# Fitting a helical minibinder to a response regulator

How can a small protein cover a patch of leucines, isoleucines and methionines while also satisfying the charged side chains beside it? That was the problem posed by this site on a bacterial two-component system response regulator. All structures and binding changes here were predicted by computation, not observed in experiments.

The target: MNNKSMIILIADDDAEDRMLLKEALEETRLKNALQFVENGEELIDYLHNRGKFTDKDKYPLPGLILLDLNMPKKDGREALKEIKEDPHLRLIPVVILTTSKAEEDILKTYDLGVSSFITKPVTFASLVDMMKTLSTYWFELVQLPKM

The starting binder, 79 residues long: MRDDRERELEELEEDLSRILRVLAEKGGLDPEERRFLEQMRDIFFSVSEFLDPEPKDVFIIIFVVHLLAQIKRMRRERR

Predicted complex (target, then binder):
Amino acid sequence: MNNKSMIILIADDDAEDRMLLKEALEETRLKNALQFVENGEELIDYLHNRGKFTDKDKYPLPGLILLDLNMPKKDGREALKEIKEDPHLRLIPVVILTTSKAEEDILKTYDLGVSSFITKPVTFASLVDMMKTLSTYWFELVQLPKM
Amino acid sequence: MRDDRERELEELEEDLSRILRVLAEKGGLDPEERRFLEQMRDIFFSVSEFLDPEPKDVFIIIFVVHLLAQIKRMRRERR
């Protein structure tokens, strides 16, 4: 049952990525599933409805965050820590978009409560594992009472 | 019911195909990058009927975002 599309918030500083994704989704049922922020400062502002994100109807709280740690202005690690320290925001699953094992190892060492990592070229096994993880996580989110 | 589920799966797969076509065309993909997208599409289609129906929209979006990230990685490593 699809009651209302969950919002996925993508923190990515590449304007071409954002435009390409928007164009790709434009004529699909998924066109309104994504929201974007360009850096860690905007990520935190979005989640608290501050700055240019004050309209809560236009910028609803996401059900999933895809986070690129290599963003300017606010360190993605700093933003992640703020999210996990907030009792309302820490419930939102975060998937890290990283390109190195070193970054993954650092995040695990700091115990930042990250839901998943995408760190290697996609293989069948890694994609299946990611889909199983997200399926389990998504099912639990749908069954939780809204806060 | 079951007919609704089959229709939703077909629509989702059509959405994926449209998204990948736009990525290939607007992303300026070279032949190796296009083959990568085709391989990943085939993997998605081969497992899509076994996925729980509720998270398929989320899977599509995560899958597409992941594919775009991997294309950018391939470009950095090959250029």
């Amino acid at each position: 049952m699809n009651n209302k599309s969950m919002i996925i918030l993508i923190a990515d500083d590449d304007a071409e990525d954002r435009m390409l994704l928007k164009e790709a989704l434009e004529e699909t049922r998924l066109k309104n599933a994504l929201q974007f922020v360009e850096n860690g400062e905007e990520l935190i502002d979005y989640l608290h409805n501050r700055g240019k994100f004050t309209d809560k109807d236009k910028y609803p709280l996401p059900g999933l965050i895809l986070l690129d740690l290599n963003m300017p202005k606010k360190d993605g690690r700093e933003a992640l820590k703020e999210i996990k320290e907030d009792p309302h925001l820490r419930l939102i699953p975060v998937v890290i978009l990283t390109t190195s094992k070193a970054e993954e190892d650092i995040l695990k060492t700091y115990d930042l409560g990250v839901s998943s990592f995408i760190t290697k070229p996609v293989t069948f096994a890694s994609l299946v594992d990611m889909m199983k993880t997200l399926s389990t996580y998504w099912f639990e989110l749908v069954q939780l009472p809204k806060m | 019911m079951r007919d609704d589920r089959e229709r939703e799966l077909e629509e989702l797969e059509e959405d994926l195909s449209r998204i990948l076509r736009v990525l290939a065309e607007k992303g300026g993909l070279d032949p190796e990058e296009r083959r990568f997208l085709e391989q990943m599409r085939d993997i998605f289609f081969s497992v899509s009927e076994f996925l729980d129906p509720e998270p398929k929209d989320v899977f599509i979006i995560i899958f597409v975002v992941h594919l775009l990230a991997q294309i950018k990685r391939m470009r950095r490593e090959r250029r």

Each trial made one or more replacements in the template, meaning the best design so far.

## Trial 1: I61S and V65M

We began in the binder's third helix with I61S and V65M, which ranked worse. I61 had rested against target I8 and L34, and V65 against target L21 and L66, but the variant could not be placed reliably. A polar serine may have suited this greasy patch poorly, or methionine may have crowded it.

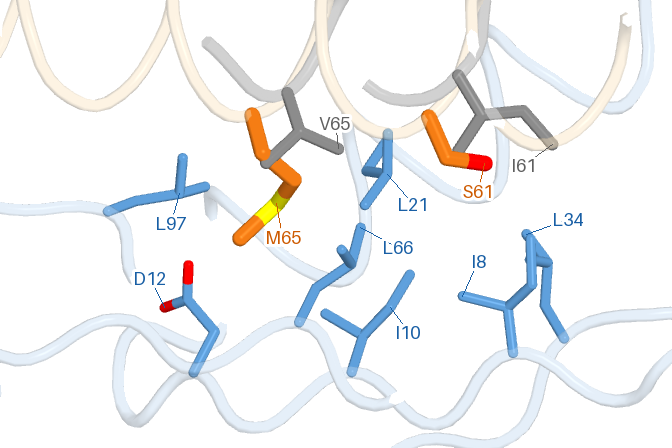
V65M and I61S near target I8, L21, L34 and L66, with old side chains gray, new ones orange and target residues blue. Dashes in these pictures mark polar contacts in a single prediction; some don't hold up in repeat predictions, and the text doesn't count them.

## Trial 2: L51R and K72F

With L51R and K72F, the modelled interface deteriorated, leaving no trustworthy pose. Binder loop residue L51 had touched target M131, while K72 had formed salt bridges with target D14 and D17. Putting a charge against methionine, or removing one beside two carboxylates, could explain the decline.

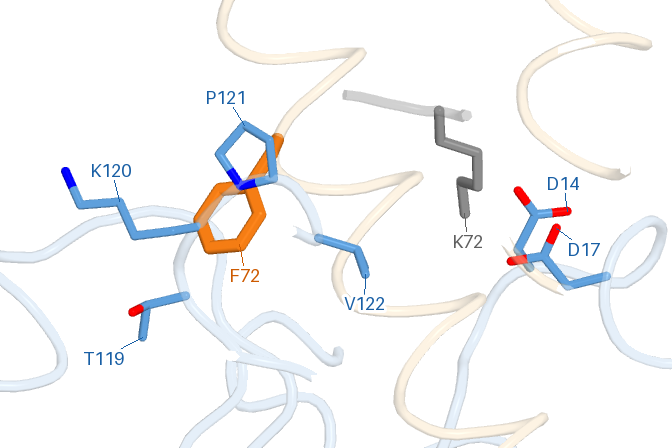
K72F near target D14 and D17, with the variant laid onto the template's pose.

## Trial 3: I43F and F44L

The second-helix pair I43F and F44L was inferior by the score. I43 had contacted target F124 and L127, and F44 had met target M131; afterwards the binder's placement was uncertain. Both positions stayed hydrophobic, so shape was the likelier difficulty.

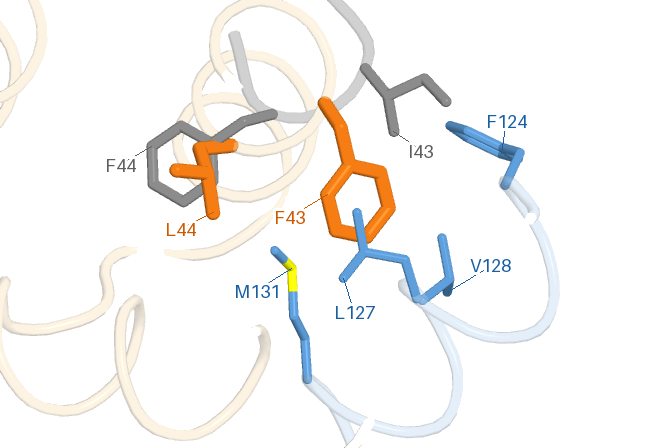
I43F and F44L overlaid on the template's pose, beside target F124, L127 and M131.

## Trial 4: D15E and L68Y

Together, D15E and L68Y were expected to reduce affinity. In the first helix, D15 had touched target T28 and paired with R29; in the third, L68 had leaned on target L21. No dependable pose emerged to show whether the longer acid or the bulky phenol was responsible.

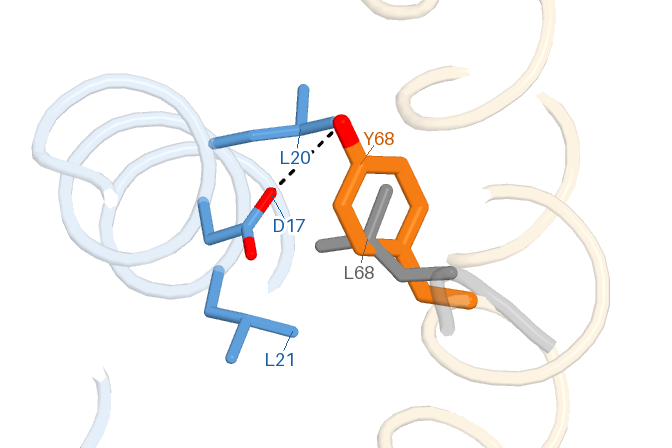
L68Y beside target D17, L20 and L21.

## Trial 5: F63V and K72Y

Next came F63V and K72Y, which ranked worse and gave no convincing complex. Valine offered less surface than F63 had presented to target L127, and tyrosine lacked the charge to pair with target D14 and D17. Both losses of K72 had now fared poorly, hinting that its charge mattered, though neither was tested alone.

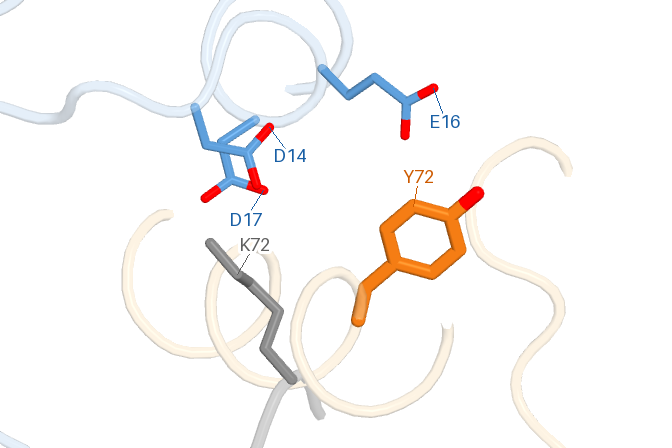
K72Y superimposed on the template's pose, near target D14, E16 and D17.

## Trial 6: D15E and L68M

Combining D15E with L68M left the ranking about level. E15 kept the salt bridge to target R29, and M68 reached target D17, L20 and L21. Elsewhere, binder E11 lost target R29 and binder I60 lost target L30. Since D15E was tolerated here, tyrosine became the likelier culprit in trial 4, perhaps because a rigid ring adapts less readily than methionine.

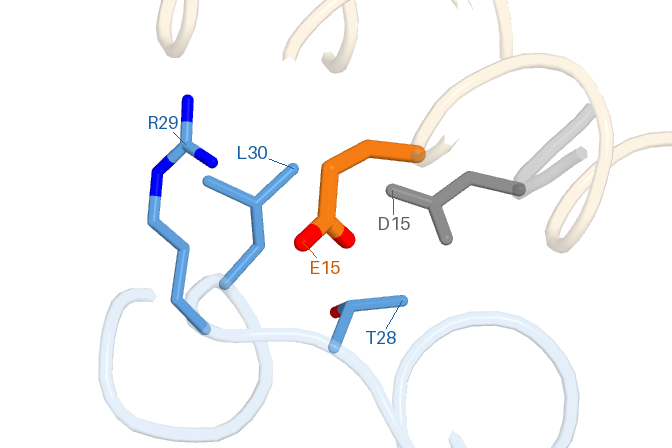
D15E beside target T28, R29 and L30.

## Trial 7: F36L

The single replacement F36L made little difference to the score. Leucine settled against target V122, which phenylalanine had only grazed. Binder V64 gained target L21 and K72 added a salt bridge to target D68, but first-helix contacts with target T28 and R29 were lost, possibly cancelling the benefit.

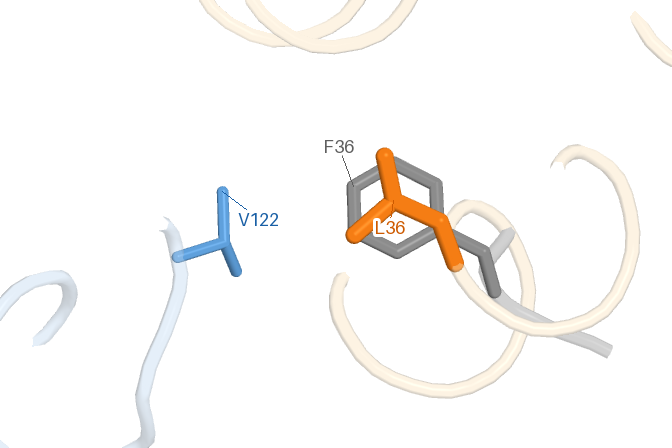
F36L next to target V122.

## Trial 8: D52E and I61V

After D52E and I61V, expected affinity was essentially unchanged. E52 gave up the hydrogen bond that D52 had made to target S135, while V61 still met target I8 and L34. The hydrogen bond therefore seemed dispensable, and a smaller branched hydrocarbon seemed adequate at position 61.

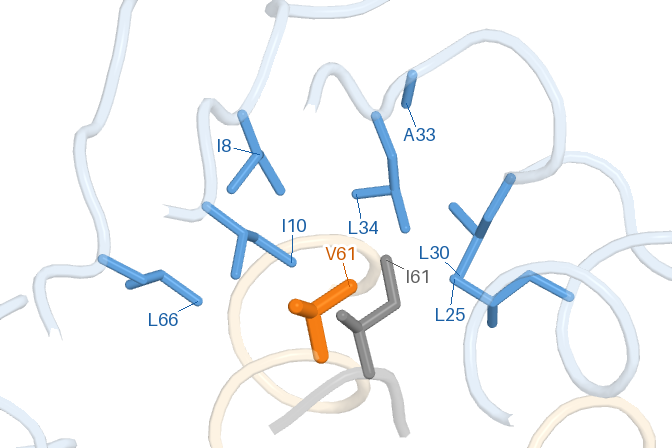
I61V among target I8, L25, L30 and L34.

## Trial 9: F36V and L67F

F36V with L67F ranked alongside the template, which was still the starting design. Both original side chains had only brushed target V122, and neither replacement held a lasting contact. These positions apparently contributed little.

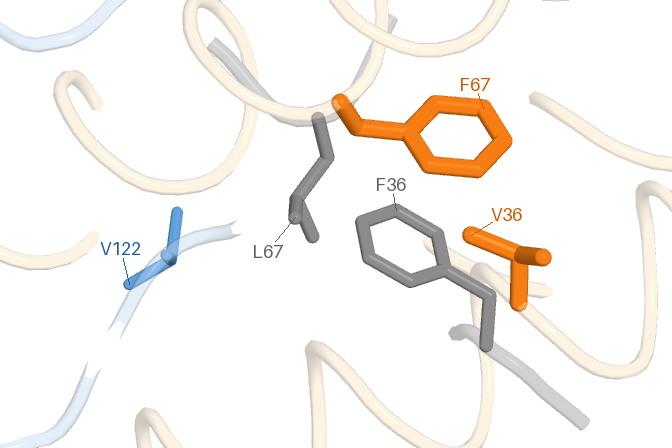
F36V and L67F with target V122.

## Trial 10: E54D and Q70R

The variant carrying E54D and Q70R was inferior by the score, and its pose was unresolved. E54 had scarcely reached target M1, whereas Q70 had lain against target K120 and P121 and hydrogen-bonded to the K120 backbone. Position 70 thus seemed to have more to lose, although the replacements were not separated.

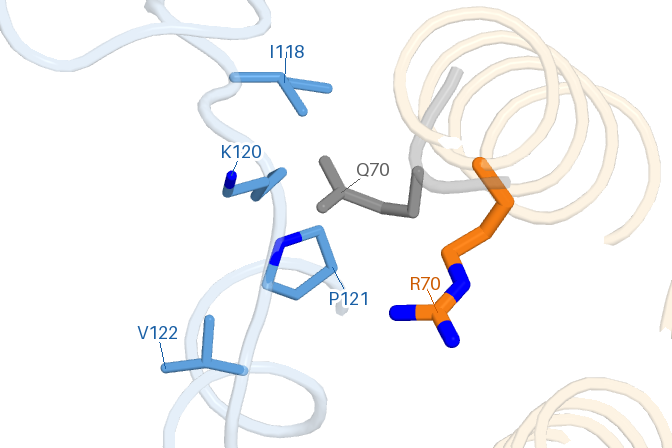
Q70R near target I118, K120, P121 and V122.

## Trial 11: P55M and A69W

P55M and A69W ranked far better, and both entered the template. In the loop, M55 lay against target W138, as proline had. In the third helix, A69 had lacked a steady partner, and W69 lightly touched target L97 and T98. Binder R18 also gained target E27, while E11, D15 and V58 lost contacts.

Flexible methionine can mould itself to an aromatic ring, and tryptophan offers much more surface than alanine. Still, these modest contact changes did not explain so large a gain, and neither replacement could take sole credit.

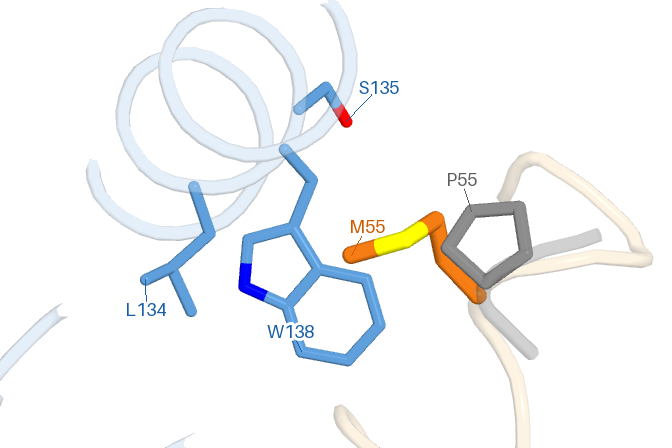
P55M beside target L134, S135 and W138.

## Trial 12: Q70W and E77Q

On the new template, Q70W and E77Q were neutral by the score and were not kept. Q70 by now only skimmed target K120 and P121; tryptophan pressed against both, plus V122. Position 77 had no stable partner before or after. Extra contact alone evidently did not ensure a better rank.

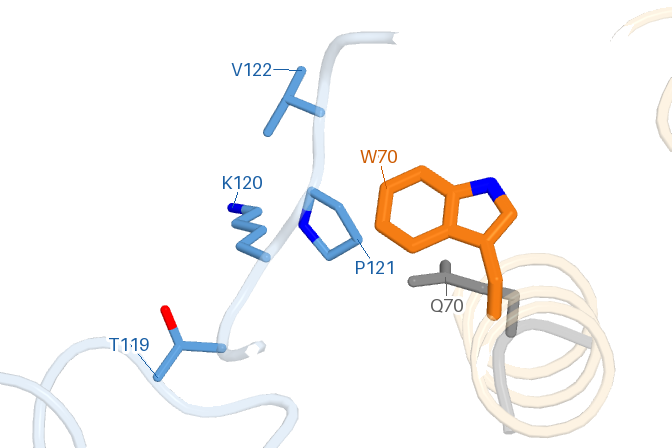
Q70W alongside target K120, P121 and V122.

## Trial 13: I62R and L68A

With I62R and L68A, the modelled interface deteriorated sharply, and no credible pose remained. I62 had nestled among target L64, L66 and M130, and L68 had covered target L21. Burying arginine among nonpolar groups was probably costly, and shortening leucine to alanine may have compounded the loss.

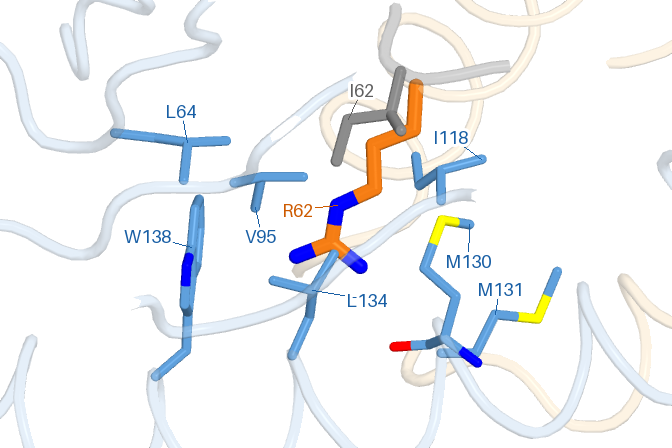
I62R laid onto the template's pose, near target L64, M130 and L134.

## Trial 14: F50Y

F50Y was expected to leave affinity much as it was, and the template stood. Neither ring made sustained contact with the target, so the added hydroxyl presumably had little to act on.

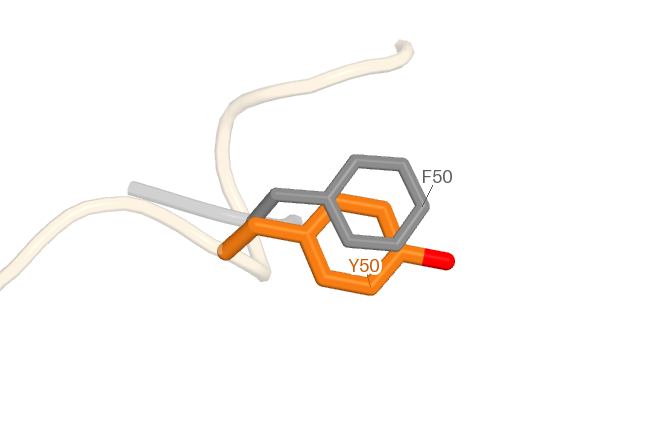
F50Y, with no target residue close enough to be drawn.

## Trial 15: M40E and I43K

Introducing M40E and I43K improved the modelled interface, and both were carried forward. M40 had no steady target contact in this template, and I43 had touched target F124; neither new residue engaged the target consistently. The gains appeared elsewhere: binder V58 regained target I8, L68 reached target D17, and R73 hydrogen-bonded to target T99.

Glutamate and lysine about a turn apart can stabilize a helix, which might have helped, but the local contacts did not account for the result.

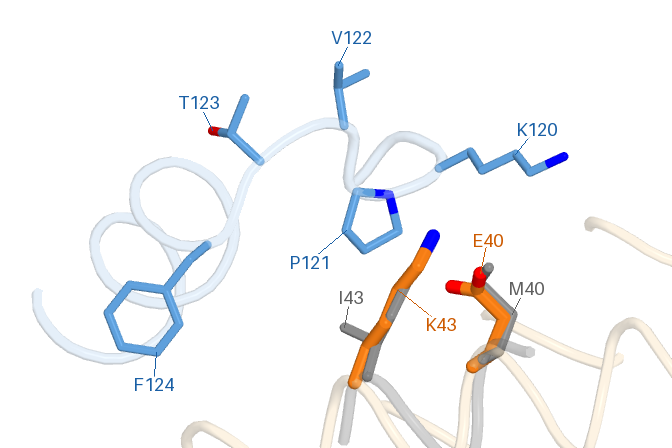
I43K and M40E near target V122, T123 and F124.

## Trial 16: I19M

I19M was superior by the score and joined the template. Isoleucine had contacted target L25 and T28; methionine kept both and added A24. Nearby, binder D15 gained contact with target T28 and L30 and a hydrogen bond to the R29 backbone, while binder D57 lost its salt bridge to R29. The longer, unbranched side chain may have let the first helix sit more snugly.

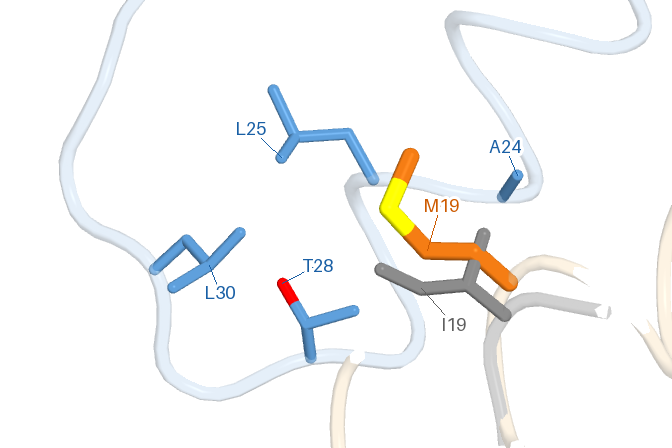
I19M beside target A24, L25, T28 and L30.

## I19M, M40E, I43K, P55M and A69W together

The best design combined these replacements and ranked far better than the start.

Its sequence: MRDDRERELEELEEDLSRMLRVLAEKGGLDPEERRFLEQERDKFFSVSEFLDPEMKDVFIIIFVVHLLWQIKRMRRERR

In its confidently predicted interface, binder K43 rested on target F124. W69 sat among target I10, D12, L66, L67, D68 and L97 and hydrogen-bonded to D12. An indole, with its broad face and polar NH, suits such mixed surroundings, though this fit had not been evident in trial 11.

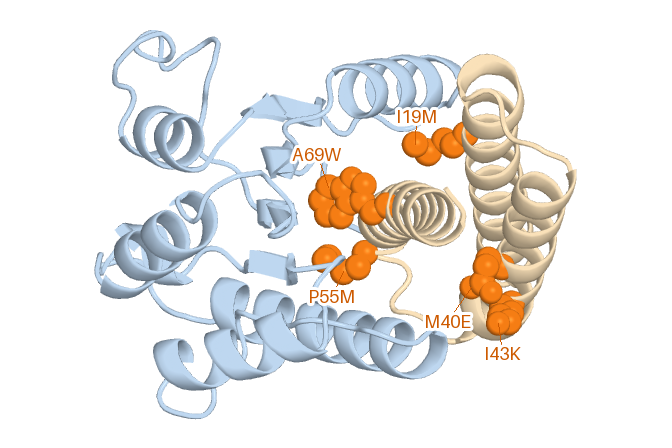
The final complex, with the target pale blue, the binder pale orange and side chains differing from the start as orange spheres.

So what did this target want? The predictions favored a hydrophobic third helix, with binder I61, I62, F63, V65, L68 and W69 covering the nonpolar patch. Valine was tolerated at 61 and methionine at 68. Around that core, they favored binder M19 against target A24, L25 and T28, and the best design placed F44 and L51 on target M131 and M55 on target W138. At the edges it matched charges, with an acid at 15 facing target R29 and lysines at 26 and 72 facing target carboxylates. It also carried the charged pair E40 and K43.

The warnings all came from paired replacements, so they remained tentative. The predictions disfavored polar or charged side chains at binder positions 51, 61 and 62, much smaller ones at 63 and 68, tyrosine at 68, arginine at 70, I43F with F44L, and an aromatic ring in place of K72.